The target is a Thoeris anti-defense 2-like domain-containing protein from the Parcubacteria group.

Target sequence: MKKNLSQSPVPPKKESNKIVTNLSFPNAIQAIINGKKVRRVEWSSLKEYGLLKDNFLMIHRNGKFHTWIVSEGDLLAIDWVIVN

Starting antibody Fv, numbered sequentially along each chain: VH: QVQLPESGPRLVKPSETLSLTCSVSGESVTSTNAVWTWIRQHPGKGLEWIGNILLPRVTQYSPSLKTRLTISIDTSKNQFYLRLNSATAADTAVYYCARQEIDDRSDPISFLGLDVWGQGTTVTVSS VL: DIVMTQSPLSLPVTPGEPASISCRSSQSLVDVDDVSELDWYLQKPGQSPQLLIYLASNRFSGVPDRFSGSGSGTYFTLKISRVEAEDVGVYYCMQSYGDLLTFGQGTKVEIK

Predicted complex (target, then binder):
């Protein structure tokens, strides 16, 4: 059963989520290991993100999960963001 | 409760920039589980998605408007903005801001409905 | 670019009767979790649109249970079991499966 989020008129949940941005790749990988999803700011799709899924490094793209092949650009990037 | 009033000039001259503000209350514009969205409706016509922004630097734009369109966030004022350059009469419409919820704990992330809308503001581009 | 096509575009109804609106997408809206990212909205005369149904079949909070959504993939239906006078307005489907969100053309429901 799909989730029911943000059901007014109940007060919103605590807004404690802050943007974690400007991460290096090592910090992004640490976040992934901690169960977070990450992406780069330069990726144009909101539906693209990397994560650890079933103990594999994966990327969601075009409605599917794929093995994430990390590029040189990814390794050197400093625009990583935690999605959650 | 979250509210999203739109504001900005109601009359824009052709070739000038159409600029609108959505003031967010009841939630931080930096929320990681909300996508801040602009939608317009031409006179007598249906709804048209313009673009959205999640986090200050991640944006998506309608291809027909992409070359003229900028959506941005000002976290200190808790507002997000629409800027549409080189306005023409075809940009005359009611403009809405809206919030789309994200369930970011699901795999895949679920993009839920546009559950909060502003009241809408009419912008006329007059030659 | 995902095209959403609604039918009918105009739907005159008698209060108390059922109503059904369909929405067809040019592509499947199903992600790997078998969930279709398809919403239904109602815009009453002179008002902003309001969310009725999200993810094809989930009724938004406060929406009467006479509204129901069904379907998956490329074909979706909104049903109103017994139309009331307050249900008049224009109904829109919208997909959020793609990066670009698109609305159907709208279905105008009015009392005949």

All structures and effects described here are computational predictions of the binding interface, not measurements.

## Trial 1

Heavy-chain p.Ile102Val shortens a CDR-H3 residue with no steady target contact. Placed in the template (the best design so far), it leaves predicted binding where it was and is dropped. Valine makes no steady contact either, which probably explains the tie.

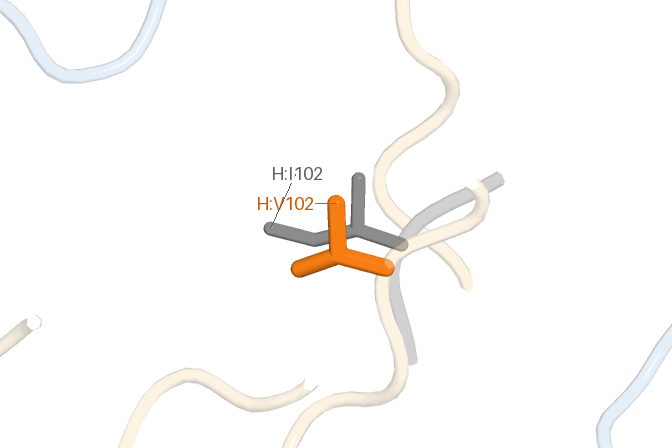
Heavy-chain p.Ile102Val, with the old side chain gray and the new orange; target residues, blue elsewhere, are too distant to draw. Throughout, dashed lines are the polar contacts of just the one model drawn; the description keeps to bonds found in a majority of the models.

## Trial 2

Heavy-chain p.Thr32Arg changes a CDR-H1 residue grazing target Asn17 and Val83, while heavy-chain p.Leu54Tyr changes a CDR-H2 residue resting against target Leu46. The predicted interaction is undisturbed, and the template stays. Arginine only skims the target, and tyrosine keeps the Leu46 contact, so the extra bulk seems to add little.

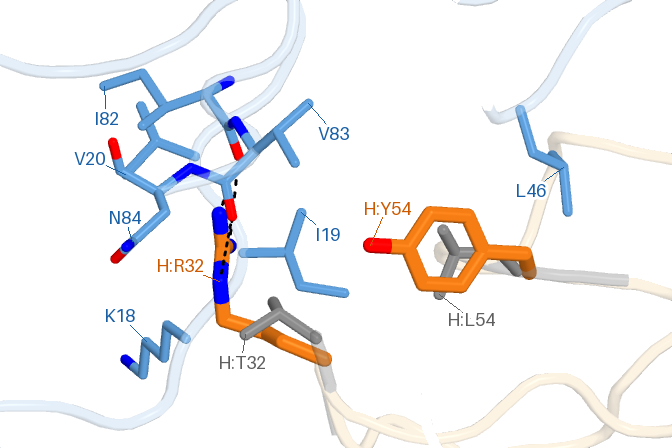
Heavy-chain p.Thr32Arg and p.Leu54Tyr with target Lys18, Ile19, Leu46 and Val83.

## Trial 3

Heavy-chain p.Ser28Thr alters a CDR-H1 residue without steady contacts, and heavy-chain p.Leu112Asn replaces a CDR-H3 leucine touching target Leu5. With both in place, the target is predicted to be engaged as well as by the template, which stays. Threonine brushes target Ser16 and asparagine loses Leu5, suggesting that this N-terminal contact is dispensable.

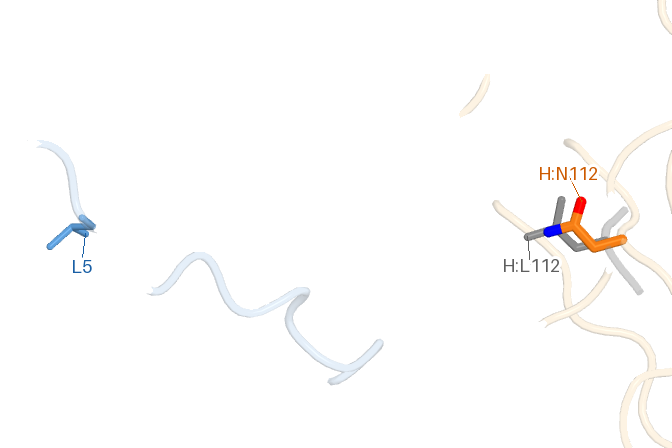
Heavy-chain p.Leu112Asn with target Leu5.

## Trial 4

Heavy-chain p.Gln60Ile replaces a CDR-H2 residue that touches target Leu46 and hydrogen-bonds to the target Ser44 backbone. Heavy-chain p.Asp104Leu replaces a CDR-H3 residue bonded to target Asn84 and, through its backbone, target Lys37. The variant is predicted to be just as able to bind and is set aside. Isoleucine meets Ser44 and Leu46; leucine meets target Val83 and keeps the backbone bond. Nonpolar contact may offset the lost hydrogen bonds.

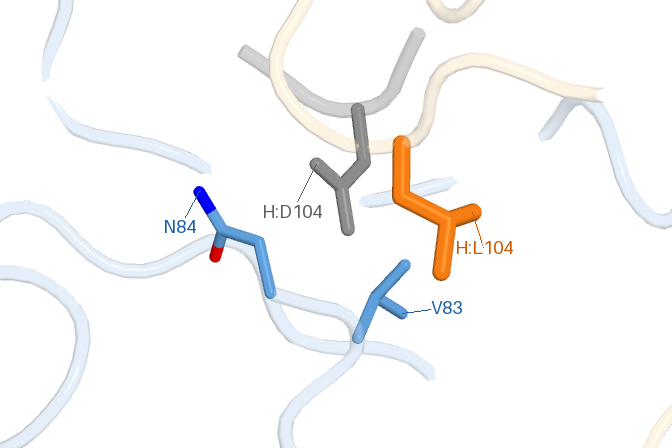
Heavy-chain p.Asp104Leu with target Val83 and Asn84.

## Trial 5

Heavy-chain p.Thr30Ser trims a residue skimming target Asn17 and Ile19, and heavy-chain p.Phe111Pro removes a CDR-H3 ring lying against target Leu46 and Lys47. The modeled complex suggests tighter binding, and this becomes the template. Serine skims the same residues, and proline only grazes Lys47. The binder shifts, bringing heavy-chain Ile102 against Leu46. Proline may favor a better-fitting loop shape, though neither mutation is tested alone.

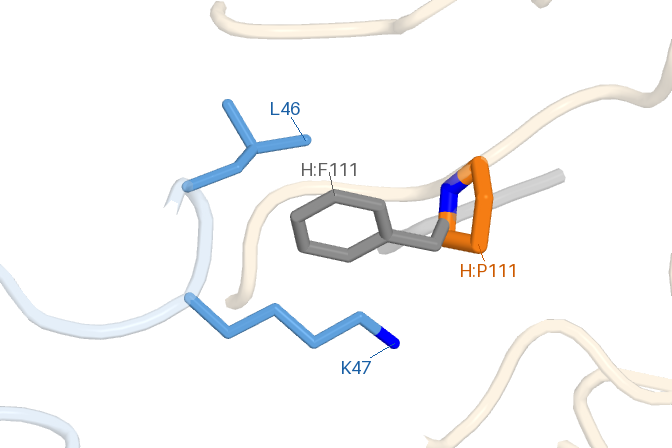
Heavy-chain p.Phe111Pro with target Leu46 and Lys47.

## Trial 6

Heavy-chain p.Ile102Ala, p.Asp107Gly and p.Ile109Phe all alter CDR-H3. Ile102 touches target Leu46; Asp107 pairs with target Lys53 and touches Phe65; Ile109 lies against target Lys37, Leu46 and Tyr49. The result is a predicted affinity loss, so the template stays. No reliable binding arrangement emerges, leaving the cause uncertain: lost packing, a lost charge, glycine's flexibility or phenylalanine's bulk could each contribute.

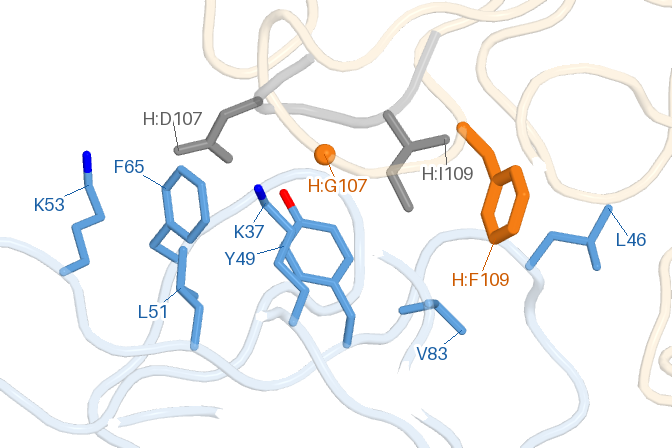
Heavy-chain p.Ile109Phe and p.Asp107Gly with target Lys37, Tyr49, Lys53 and Phe65.

## Trial 7

Heavy-chain p.Ser31Asn, p.Arg57Pro and p.Arg105Asp replace residues that respectively graze target Ser16, touch target Val41 and touch target Asn84. Placed in the template, they shift predicted binding favorably and are carried forward. Asparagine brushes target Asn17, proline grazes Val41, and aspartate hydrogen-bonds to Asn84. Shedding positive charge near target Lys37 and Arg39 may help, but the credit cannot be divided.

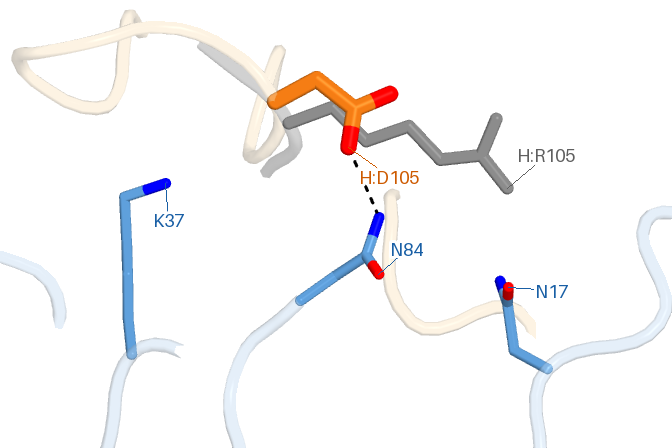
Heavy-chain p.Arg105Asp with target Asn17, Lys37 and Asn84.

## Trial 8

Light-chain p.Asp34Ser removes a CDR-L1 charge with no steady target partner. The predicted interaction is undisturbed, and the template stays. Serine finds no partner either, so this position probably contributes little.

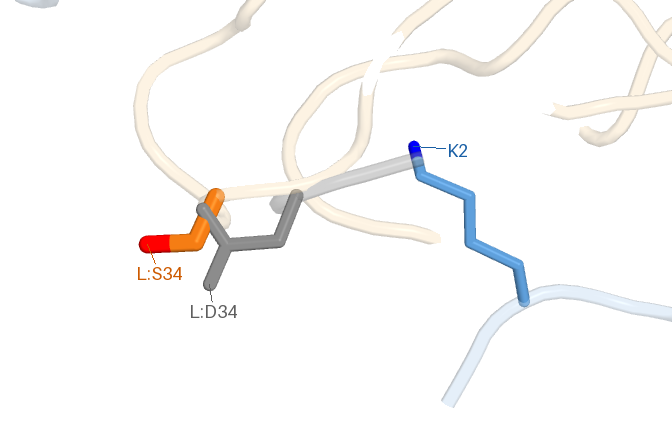
Light-chain p.Asp34Ser with target Lys2.

## Trial 9

Heavy-chain p.Pro108Phe changes a CDR-H3 residue touching target His60, and heavy-chain p.Leu112Val shortens one grazing target Leu5. With both in place, the target is predicted to be engaged as well as by the template, which stays. Phenylalanine keeps His60 and valine settles against Leu5, but light-chain Val32 loses its backbone bond to target Gly63. Gains and losses may cancel.

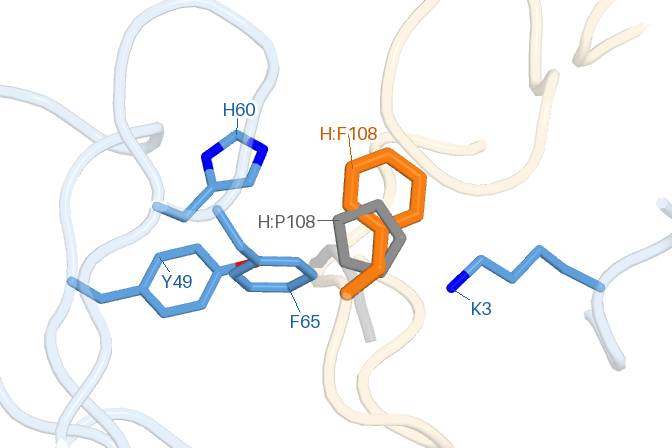
Heavy-chain p.Pro108Phe with target Tyr49, His60 and Phe65.

## Trial 10

Heavy-chain p.Leu54Gly and p.Ile109Met replace residues touching target Leu46 and target Lys37 and Tyr49, respectively. Light-chain p.Asp33Gly removes a salt-bridge partner of target Lys3, and light-chain p.Tyr54Lys changes a framework residue grazing target Ser6. The variant is predicted to be far less able to bind and is dropped. The binder shifts, and only methionine keeps its contacts. The glycines may cost both contact and loop rigidity, though no single cause is isolated.

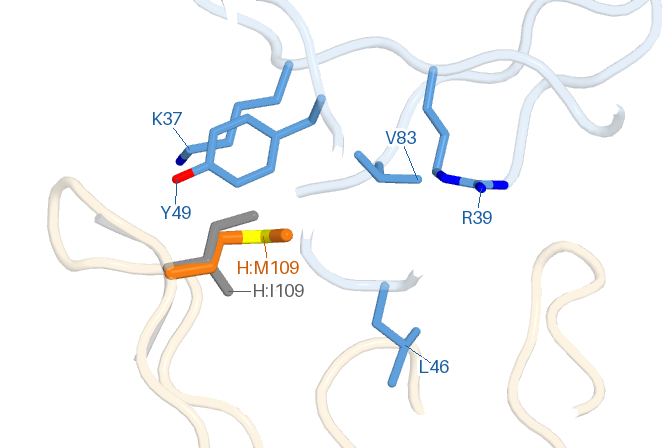
Heavy-chain p.Ile109Met with target Lys37, Leu46 and Tyr49.

## Trial 11

Heavy-chain p.Asp104Leu returns alone, replacing the aspartate bonded to target Asn84 and Lys37. The modeled complex suggests tighter binding, and this becomes the template. Leucine keeps the backbone bond to Lys37 and meets target Val83, a natural nonpolar partner, while heavy-chain Pro56 gains a backbone bond to target Arg39. In Trial 4, the accompanying mutation or the earlier template may have masked this benefit.

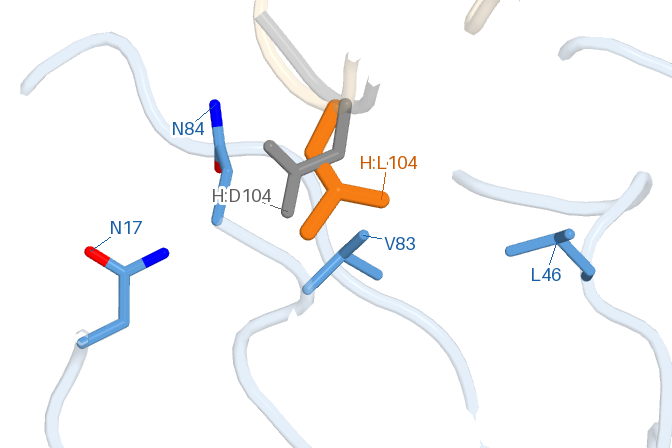
Heavy-chain p.Asp104Leu with target Leu46, Val83 and Asn84.

## Trial 12

Heavy-chain p.Ile102Val shortens a residue touching target Leu46. Light-chain p.Asp31Asn changes one bonded to target His60 and touching Gly63, and light-chain p.Val32Leu enlarges one against target Lys64 and Phe65. A large affinity loss is predicted, and the template stays. Valine holds Leu46 and leucine adds Gly63, but asparagine loses its contacts. The binder shifts, and light-chain Tyr97 releases target Asn62 and Gly63, pointing to a disrupted grip on this target loop.

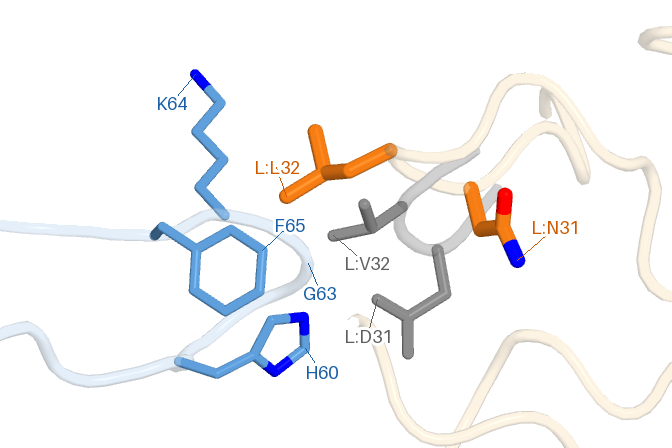
Light-chain p.Val32Leu and p.Asp31Asn with target His60, Gly63, Lys64 and Phe65.

## Trial 13

Light-chain p.Val32Leu now alone replaces the valine against target Lys64 and Phe65. Placed in the template, it shifts predicted binding unfavorably and is dropped. Leucine keeps only Phe65. Since it retains Lys64 in Trial 12 and that variant also suffers, a poorer fit of the longer side chain is likelier than any single missing contact.

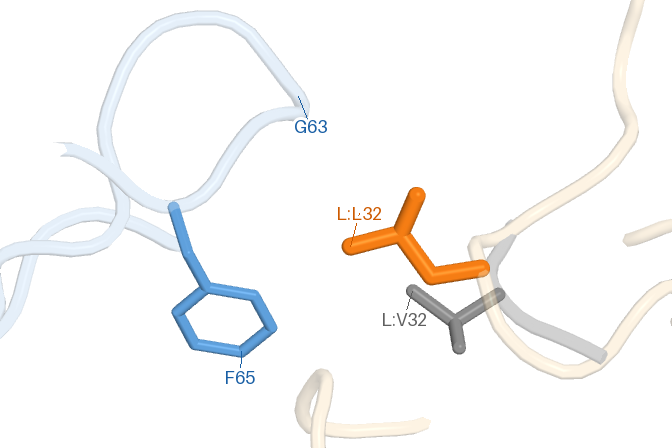
Light-chain p.Val32Leu with target Gly63 and Phe65, the old binder overlaid on the new pose.

## Trial 14

Heavy-chain p.Leu54Met changes a residue now only grazing target Leu46, and heavy-chain p.Val58Leu extends one touching target Arg39, Ser44 and Ser45. Heavy-chain p.Glu101Arg and light-chain p.Ser36Asn alter residues without steady contacts. Due to these mutations, the predicted interaction is reinforced, and all are carried forward. Met54 and Leu58 both reach Leu46, and heavy-chain Pro57 gains a backbone bond to Arg39. Arg101 and Asn36 still lack partners, so fuller burial of Leu46 is a plausible but unproven explanation.

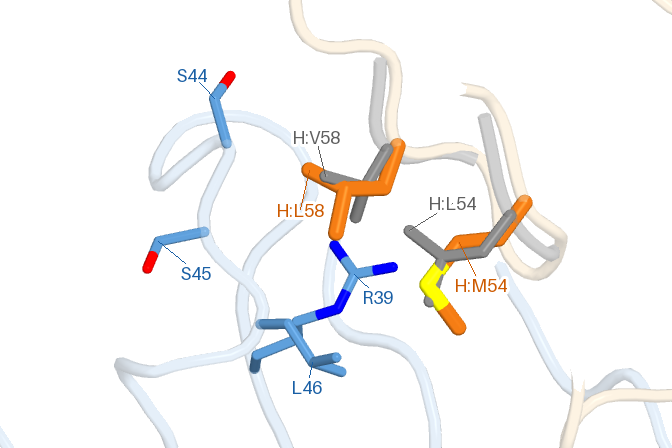
Heavy-chain p.Val58Leu and p.Leu54Met with target Arg39, Ser44, Ser45 and Leu46.

## Trial 15

Heavy-chain p.Leu55Met and p.Ile109Leu replace residues touching target Ile19 and target Lys37 and Tyr49, respectively. Light-chain p.Asp31Asn neutralizes the partner of target His60. With these in place, the target is predicted to be engaged worse than by the template, which stays. Both heavy-chain replacements keep their contacts, but asparagine again loses His60 and light-chain Tyr97 again releases target Asn62 and Gly63. The repetition implicates the lost carboxylate without isolating it.

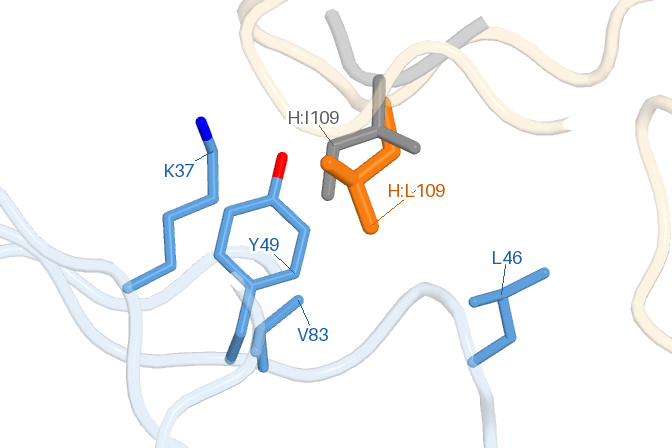
Heavy-chain p.Ile109Leu with target Lys37 and Tyr49, the old binder overlaid on the new pose.

## Trial 16

Heavy-chain p.Pro56Val replaces a CDR-H2 proline that touches target Ile19 and Val81 and bonds through its backbone to Arg39. Light-chain p.Asp99Asn changes a CDR-L3 residue bonded to target Ser45 and the Leu46 backbone. The variant is predicted to be far less able to bind and is dropped. Valine trades all of proline's contacts for Leu46, and asparagine keeps only Ser45. Proline's ring may hold the loop in shape, and aspartate may be the better hydrogen-bond acceptor.

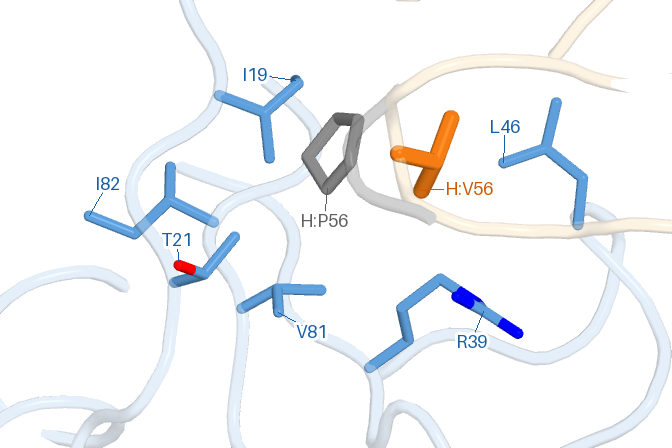
Heavy-chain p.Pro56Val with target Ile19, Arg39, Leu46 and Val81.

## Trial 17

Heavy-chain p.Ile102Val shortens the residue against target Leu46, and heavy-chain p.Leu114Met changes a CDR-H3 residue without steady contacts. The modeled complex suggests unchanged binding, so the template stays. Valine still reaches Leu46 and methionine finds no partner, so the shorter branched side chain apparently suffices.

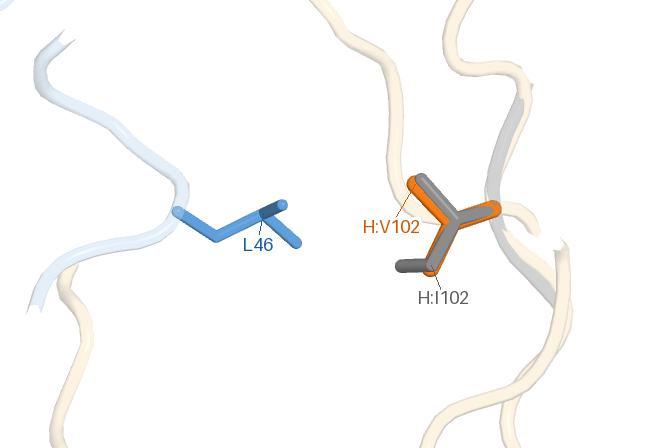
Heavy-chain p.Ile102Val with target Leu46, the old binder overlaid on the new pose.

## The final design

The best design comes from Trial 14 and also carries the mutations of Trials 5, 7 and 11. It is predicted to bind far better than the starting antibody, with a confidently modeled interface.

Final sequence: VH: QVQLPESGPRLVKPSETLSLTCSVSGESVSNTNAVWTWIRQHPGKGLEWIGNIMLPPLTQYSPSLKTRLTISIDTSKNQFYLRLNSATAADTAVYYCARQRIDLDSDPISPLGLDVWGQGTTVTVSS VL: DIVMTQSPLSLPVTPGEPASISCRSSQSLVDVDDVNELDWYLQKPGQSPQLLIYLASNRFSGVPDRFSGSGSGTYFTLKISRVEAEDVGVYYCMQSYGDLLTFGQGTKVEIK

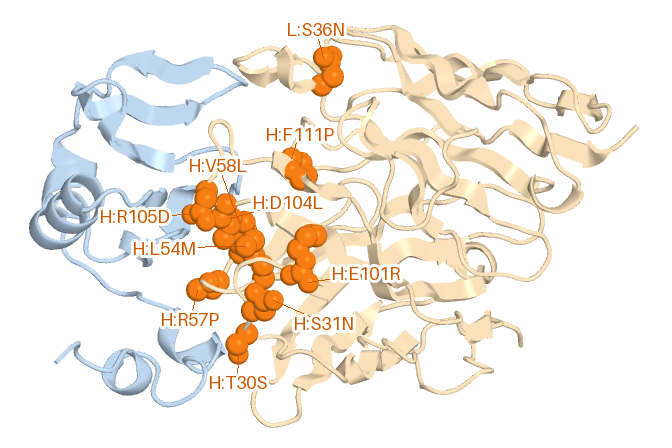
The final complex, with the target pale blue, the binder pale orange and side chains differing from the start as orange spheres.

## What the target wants

The predictions favor nonpolar side chains around target Leu46: heavy-chain Met54, Leu58 and isoleucine or valine at 102. They also favor heavy-chain Leu104 against target Val83, Ile109 against target Lys37 and Tyr49, and Leu55 and Pro56 against target Ile19, with that proline's backbone bonded to target Arg39.

The favored polar contacts are largely acidic. Heavy-chain Asp105 meets target Asn84, and heavy-chain Asp107 meets target Lys37. Light-chain Asp31 meets target His60, light-chain Glu37 meets target Lys47, and light-chain Asp99 meets target Ser45 and the Leu46 backbone. Beside target Phe65, light-chain position 32 does better with compact valine.

The predictions argue directly against leucine at light-chain 32. More tentatively, because these mutations come in combinations, they discourage neutralizing light-chain Asp31 or Asp99, replacing heavy-chain Pro56, or putting glycine at contacting positions.